Editing a minibinder against Coenzyme Q-binding protein COQ10

The target was Coenzyme Q-binding protein COQ10 from Rhodospirillaceae, taken as this sequence: MRQSVQRVVPHERERIFDLVADVESYPSFLPLWKAARIIGHTADGYRTRQSLGIGPAKLDFISHTALTFPDRIVVASQDGPMRSLRMEWGLETAGPGQCRAKLDLVVEVHSRMLQKLLQATYGEMAPRLITAFERRANAVARGEIPPPPSFVPNAGTDAAPVPPGDAGKRQSAGEER

The starting design was a 71-residue minibinder: QPFSDFSKAELKQVYRFAKKYYRYYKKNGGDDDFGNDDAFNYRLFKNAAKQIKAAYLASGDDDDFDFDFDD

All the structures and binding outcomes described here were computed, and none was measured.

Here's my read on the first variant, K20V/N41F: probably a gain in predicted affinity over the starting design. In the binder's first helix, Val20 lay against target Pro56, as the lysine had. In the second helix, Asn41 had hydrogen bonded to target Tyr122, whereas Phe41 reached Pro31 and Leu32 in a target loop. Binder Leu44 and Phe45 also left Tyr122, while Phe17 picked up target Leu114. Covering a nonpolar patch may have been worth more than the hydrogen bond, although the two edits were not separated. This variant became the parent sequence.

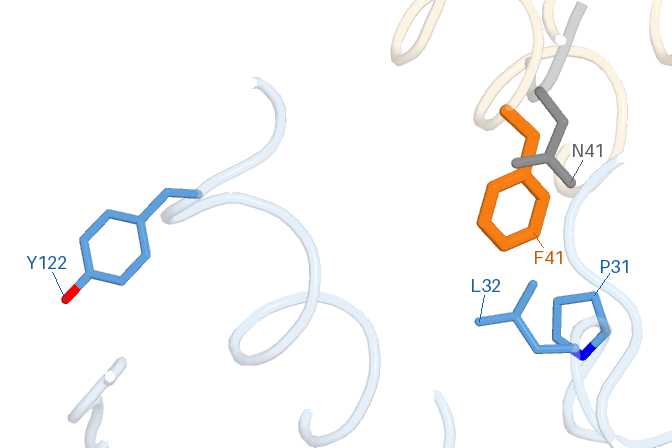
N41F is shown with target Pro31, Leu32 and Tyr122, with the old side chain in gray, the new one in orange and target residues in blue. Here and below, any dashes link polar atoms that lie close in one sampled model; some don't hold up in repeat predictions, and the text doesn't count them.

F3M/F40H/L44A appeared severely detrimental to predicted binding. In the parent sequence, Phe3 in the N-terminal loop rested on target Ala120, while in the second helix Phe40 lay against target Arg128 and Leu44 against Thr121, Glu124 and Met125. The variant could not be placed reliably on the target, so there were no new contacts to read. Thinning the hydrophobic surface in two regions at once may have been too much.

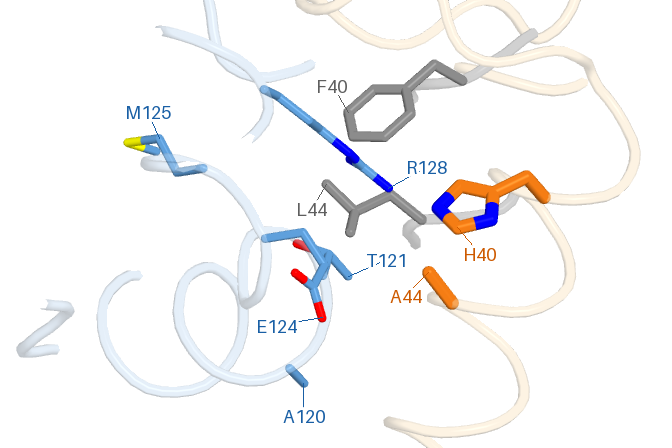
L44A and F40H are shown with target Ala120, Thr121, Glu124, Met125 and Arg128.

The binder bearing E10W/F40E was predicted to underperform the parent sequence by a wide margin. Glu10, in the first helix, had formed a salt bridge with target Arg112, which tryptophan cannot make. A glutamate at binder position 40 might in principle have paired with target Arg128, where the phenylalanine had rested, but no convincing complex emerged. I suspect the lost salt bridge, though either edit could have been responsible.

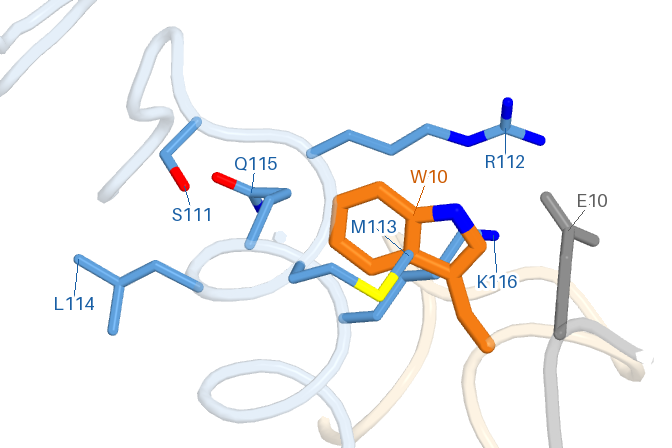
E10W is laid onto the parent sequence's pose, beside target Ser111 through Lys116.

Per the model, F17K/Y24R probably lowered affinity for the target a great deal. Both aromatic residues belonged to the first helix, where Phe17 had covered target Met113, Leu114 and Leu117, and Tyr24 had lain over target Gly55 and Pro56. The variant's position on the target was uncertain. Long, positively charged side chains were presumably poor substitutes for rings on these nonpolar surfaces, since burying a charge without a partner is costly.

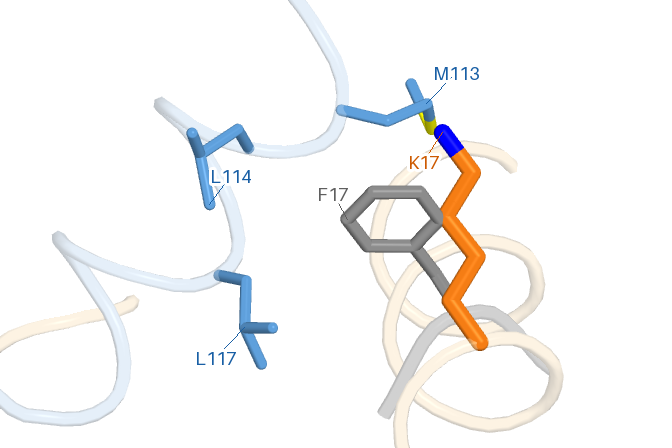
F17K is laid onto the parent sequence's pose, with target Met113, Leu114 and Leu117.

My read on V20L/N36K was a probable large loss in predicted affinity. Binder Val20 had sat against target Pro56, and Asn36, in the loop between the binder's helices, had only grazed target Arg128. No dependable arrangement was found for the variant. Lysine may have been repelled by the arginine, or the longer leucine may have fitted poorly, but the old contacts hardly accounted for so large an effect.

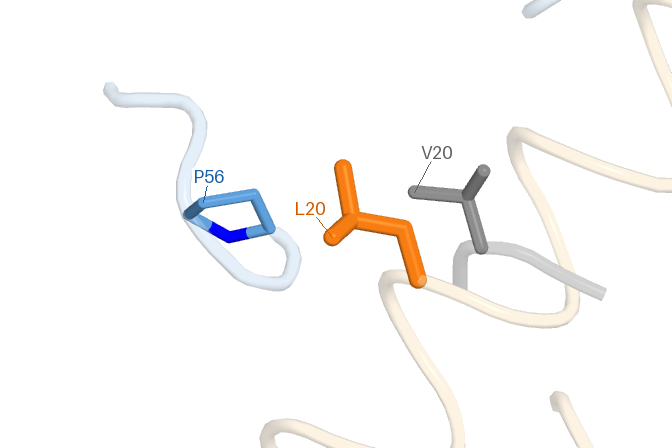
V20L is shown beside target Pro56.

F6L/F40V appeared beneficial to modelled binding. In the N-terminal loop, Phe6 had touched target Lys116, and Leu6 lay against both Arg112 and Lys116, whose long aliphatic stems can suit a leucine. Val40 gave up the phenylalanine's contact with target Arg128, so that contact was evidently dispensable. The whole binder also shifted, forming hydrogen bonds from its Tyr21 to the backbone of target Ile54, from its Tyr25 to target Tyr122, and between the backbones of its Asp33 and target Leu32. The gain may have owed as much to this reseating as to either side chain. Both edits passed into the parent sequence.

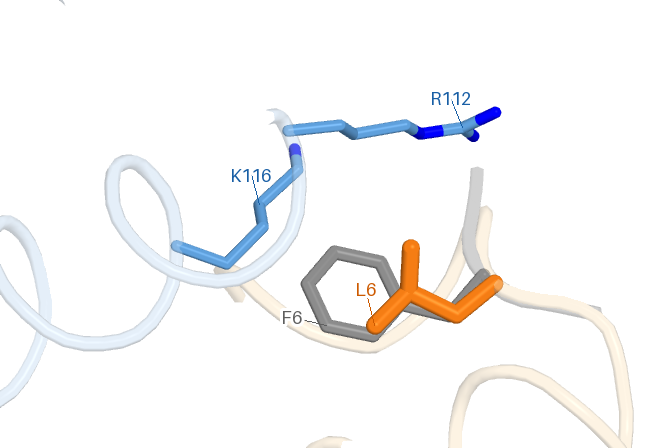
F6L is shown with target Arg112 and Lys116, with the old binder laid onto the new pose.

The binder bearing P2I/Y21V/F45H outperformed the parent sequence in the prediction. Near the N-terminus, Ile2 kept the proline's backbone hydrogen bond to target Lys116 and added packing against Lys116, Gln119 and Ala120. In the first helix, Val21 still touched target Ile54 and Gly55, but lost the tyrosine's hydrogen bond and its reach to Pro56 and Leu117. Binder Phe17 moved from target Met113 to Ile54 and Ala57, perhaps using the vacated room. In the second helix, His45 retained target Leu117 and Thr121 and added Tyr122. Together, the new packing seemed to outweigh the lost hydrogen bonds, which included those just gained by binder Tyr25 and Asp33. All three edits were carried forward.

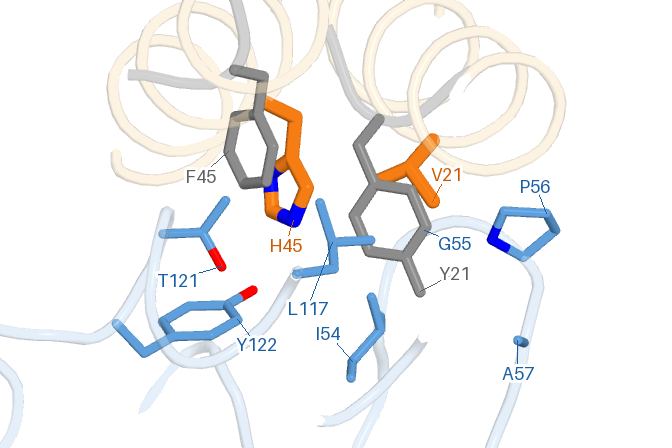
Y21V and F45H are shown with target Ile54 through Ala57, Leu117, Thr121 and Tyr122.

Per the model, I2L/Y25K probably did not alter affinity for the target. Binder Leu2 made the same contacts as isoleucine, as one might expect of its isomer. At the far end of the first helix, Lys25 lost the tyrosine's packing and hydrogen bond at the backbone of target Gly55. Gains elsewhere, including a salt bridge from binder Asp32 to target Arg128, may have compensated. The parent sequence stayed as it was.

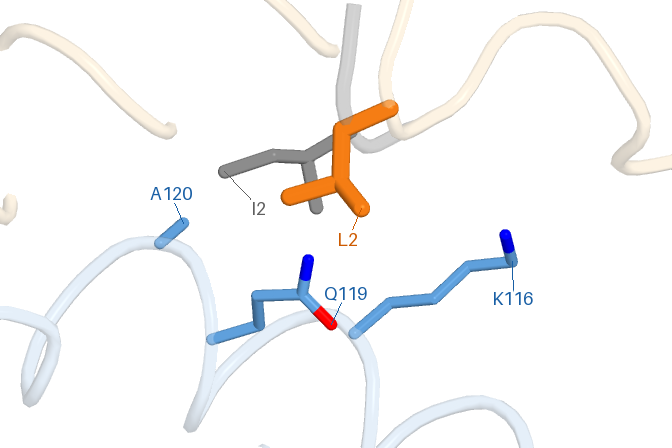
I2L is shown with target Lys116, Gln119 and Ala120.

I read N36T/L44A as a probable loss in computed affinity. Binder Ala44 still met target Thr121, as leucine had, though with less surface to offer. In the connecting loop, Asn36 had no lasting target contact, and Thr36 merely brushed target Arg135. The contacts said little about the loss; either the smaller side chain or an altered loop could have caused it.

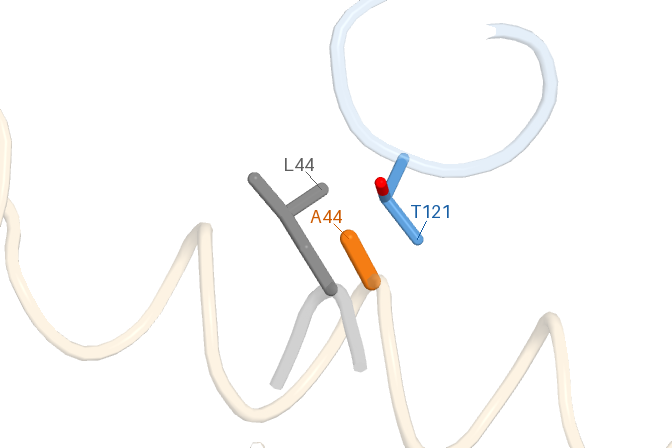
L44A is shown beside target Thr121.

V14I/N36T appeared strongly detrimental to predicted binding. In the first helix, Ile14 touched target Met113 just as valine had, and binder Thr36 only skimmed target Arg128. However, binder Phe3 came away from target Leu117, and binder Glu10 from Met113. The extra methyl group may have crowded a snug part of the interface, on top of any cost from the loop edit.

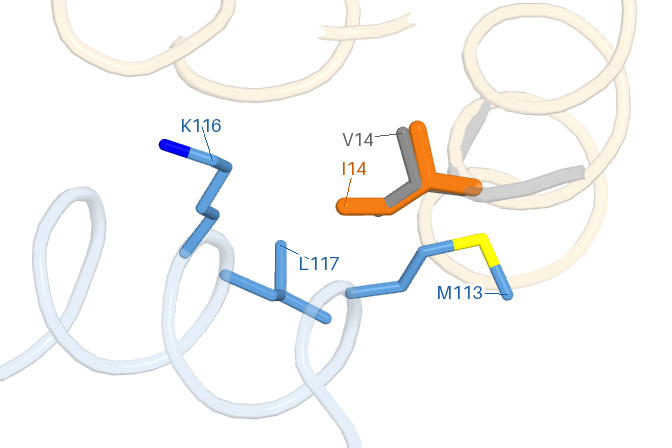
V14I is shown with target Met113, Lys116 and Leu117.

The binder bearing G35D/L44A was predicted to perform like the parent sequence, and was not kept. Loop position 35 made no persistent target contact as either glycine or aspartate. Ala44 stayed on target Thr121, while binder Val40 and Phe41 picked up target Arg128 and Leu32, respectively. Shortening Leu44 was therefore tolerable here, which turned my suspicion toward the threonine in N36T/L44A.

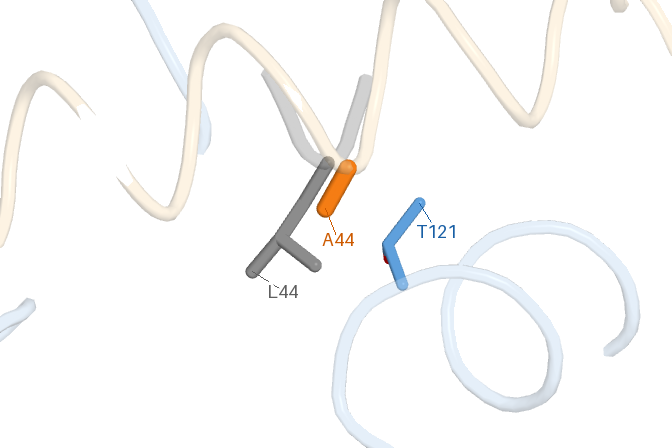
L44A is drawn with target Thr121.

Per the model, L44A/F65L probably left affinity unchanged. Position 65, in the binder's C-terminal tail, did not engage the target steadily with either side chain. Ala44 again held on to target Thr121, and binder Val40 again reached target Arg128, perhaps making up for the missing bulk. Neither edit was adopted.

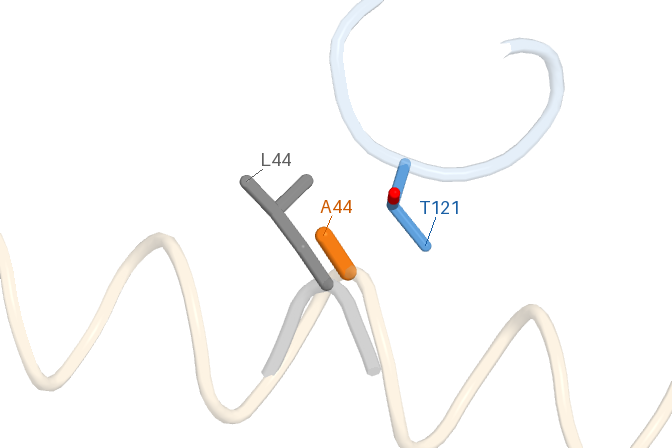
The close-up shows L44A and target Thr121.

My read on D31N/N36T/L44A was that predicted affinity probably fell. Binder position 31, in the connecting loop, had no stable target contact before or after. Thr36 grazed target Arg135, and Ala44 remained on target Thr121. L44A had twice been neutral in other company, whereas every variant that replaced Asn36 had lost ground. Asparagine readily adopts turn conformations that most other residues disfavor, so it may have shaped the loop, although no variant changed it alone.

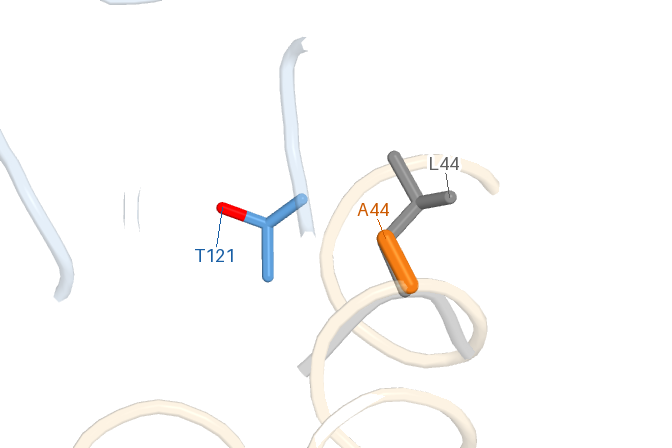
L44A is seen next to target Thr121.

F17Y/A18L appeared detrimental to modelled binding. In the first helix, Tyr17 kept the ring's contacts with target Ile54, Ala57 and Leu117 and added a hydrogen bond to the Ile54 backbone. Leu18 pressed on Leu117, which alanine had scarcely reached. Yet binder Phe3 and His45 both lost Leu117, and Phe41 lost target Tyr122. The added bulk seems to have displaced existing packing, a cost that the new contacts apparently did not repay.

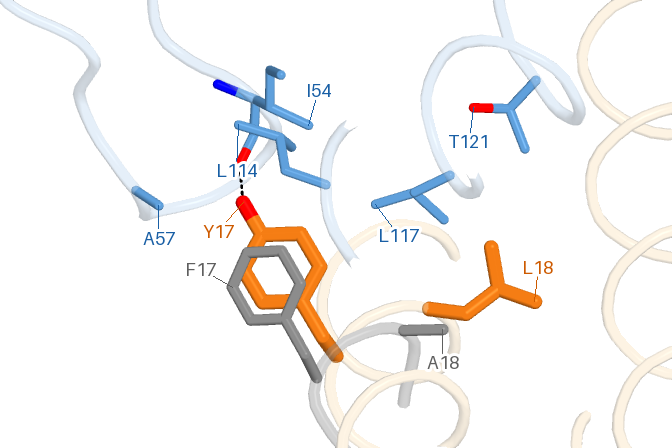
F17Y and A18L are shown with target Ile54, Ala57, Leu114, Leu117 and Thr121.

The binder bearing Q1N/D32L/F34P performed much like the parent sequence in the prediction. These positions, at the binder's N-terminus and in its connecting loop, had no sustained contact with the target in either design. That probably explains why even removing a charge and introducing a proline mattered so little. The parent sequence was retained.

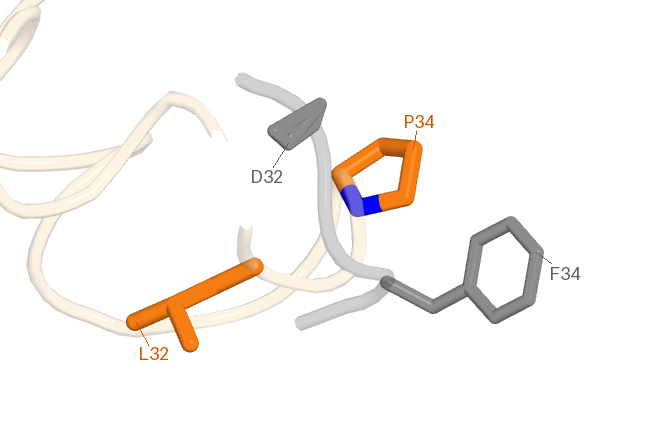
F34P and D32L are shown, with no target residue near enough to draw.

Per the model, V21M/A48M probably lowered affinity sharply. Val21 had touched target Ile54 and Gly55, but Met21 kept only Ile54. In the second helix, Ala48 had been just within reach of target Leu117, Ala120 and Thr121, and Met48 settled against Leu117 and Ala120. Binder Phe3 and His45 once more lost Leu117, and Phe17 lost target Ala57. As with F17Y/A18L, I would infer that larger side chains competed for space their neighbors already used.

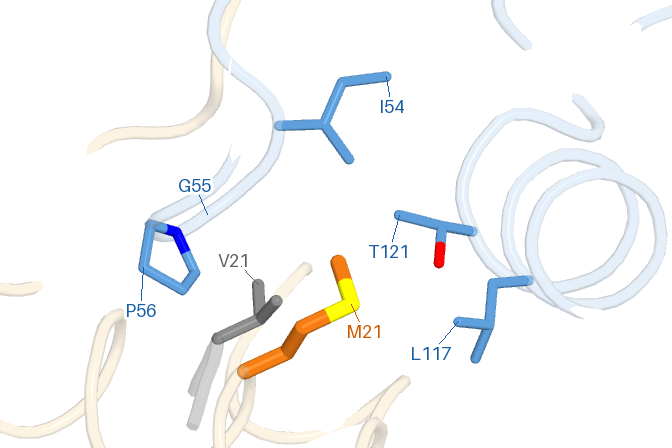
V21M is shown with target Ile54, Gly55, Pro56, Leu117 and Thr121.

I read I2S/Y24R as a probable steep loss in predicted affinity. Binder Ile2 had lain along target Lys116, Gln119 and Ala120, and Tyr24 over target Gly55 and Pro56, but the variant gave no trustworthy complex. Serine offers little hydrophobic surface, and arginine trades an aromatic ring for a flexible, charged side chain. Both variants containing Y24R fared very badly, which cast suspicion on that edit without isolating it.

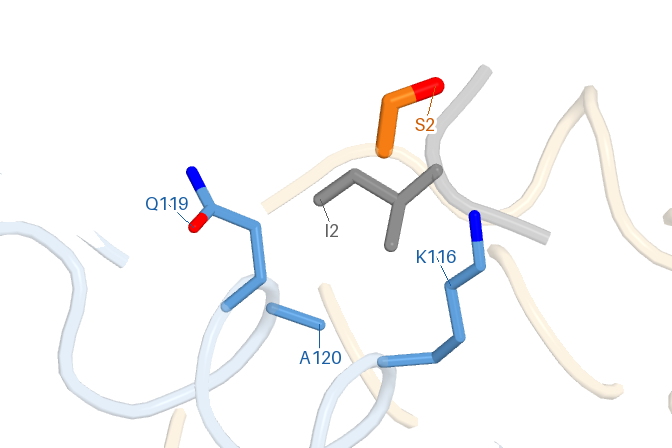
I2S is laid onto the parent sequence's pose, with target Lys116, Gln119 and Ala120.

The best design overall came from the seventh variant and carried P2I/F6L/K20V/Y21V/F40V/N41F/F45H. It was predicted to bind far better than the starting design, with a confidently modelled interface.

Its sequence was: QIFSDLSKAELKQVYRFAKVVYRYYKKNGGDDDFGNDDAVFYRLHKNAAKQIKAAYLASGDDDDFDFDFDD

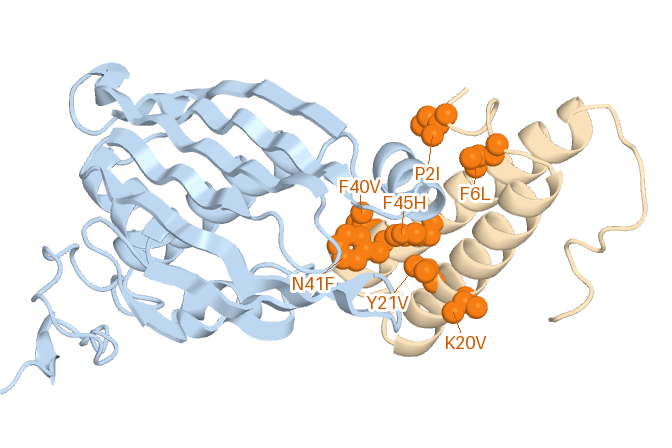
The whole final complex is shown with the target in pale blue, the binder in pale orange and the side chains that differ from the start as orange spheres.

The predictions favored a largely hydrophobic binder face spanning the target helix from Arg112 to Thr121 and the target segment from Ile54 to Ala57. Along that helix, they favored nonpolar side chains at binder Ile2, Phe3, Leu6 and Val14, with leucine also tolerated at position 2 and Gln13 beside target Met113. Acidic residues complemented the helix's positive charges, with binder Asp5 pairing with target Arg112 and Lys116, and Glu10 with Arg112.

Over the Ile54 segment, the preferred binder had aromatic Phe17 and Tyr24 around compact valines at 20 and 21, with Phe17 bridging to target Leu117. The hydrogen bond from binder Tyr25 seemed replaceable. On the binder's second helix, the favored design used rings, Phe41 against target Pro31 and Tyr122 and His45 against Leu117, Thr121 and Tyr122, while positions 40 and 44 could accept smaller nonpolar side chains.

Because the edits came in groups, the cautions are inferences. The predictions argued against positive charges at binder positions 17 and 24, giving up Glu10 or the hydrophobic residue at position 2, and replacing Asn36 despite its lack of firm contact. They also disfavored added bulk at binder positions 14, 18, 21 and 48, where larger side chains came with lost packing around target Leu117.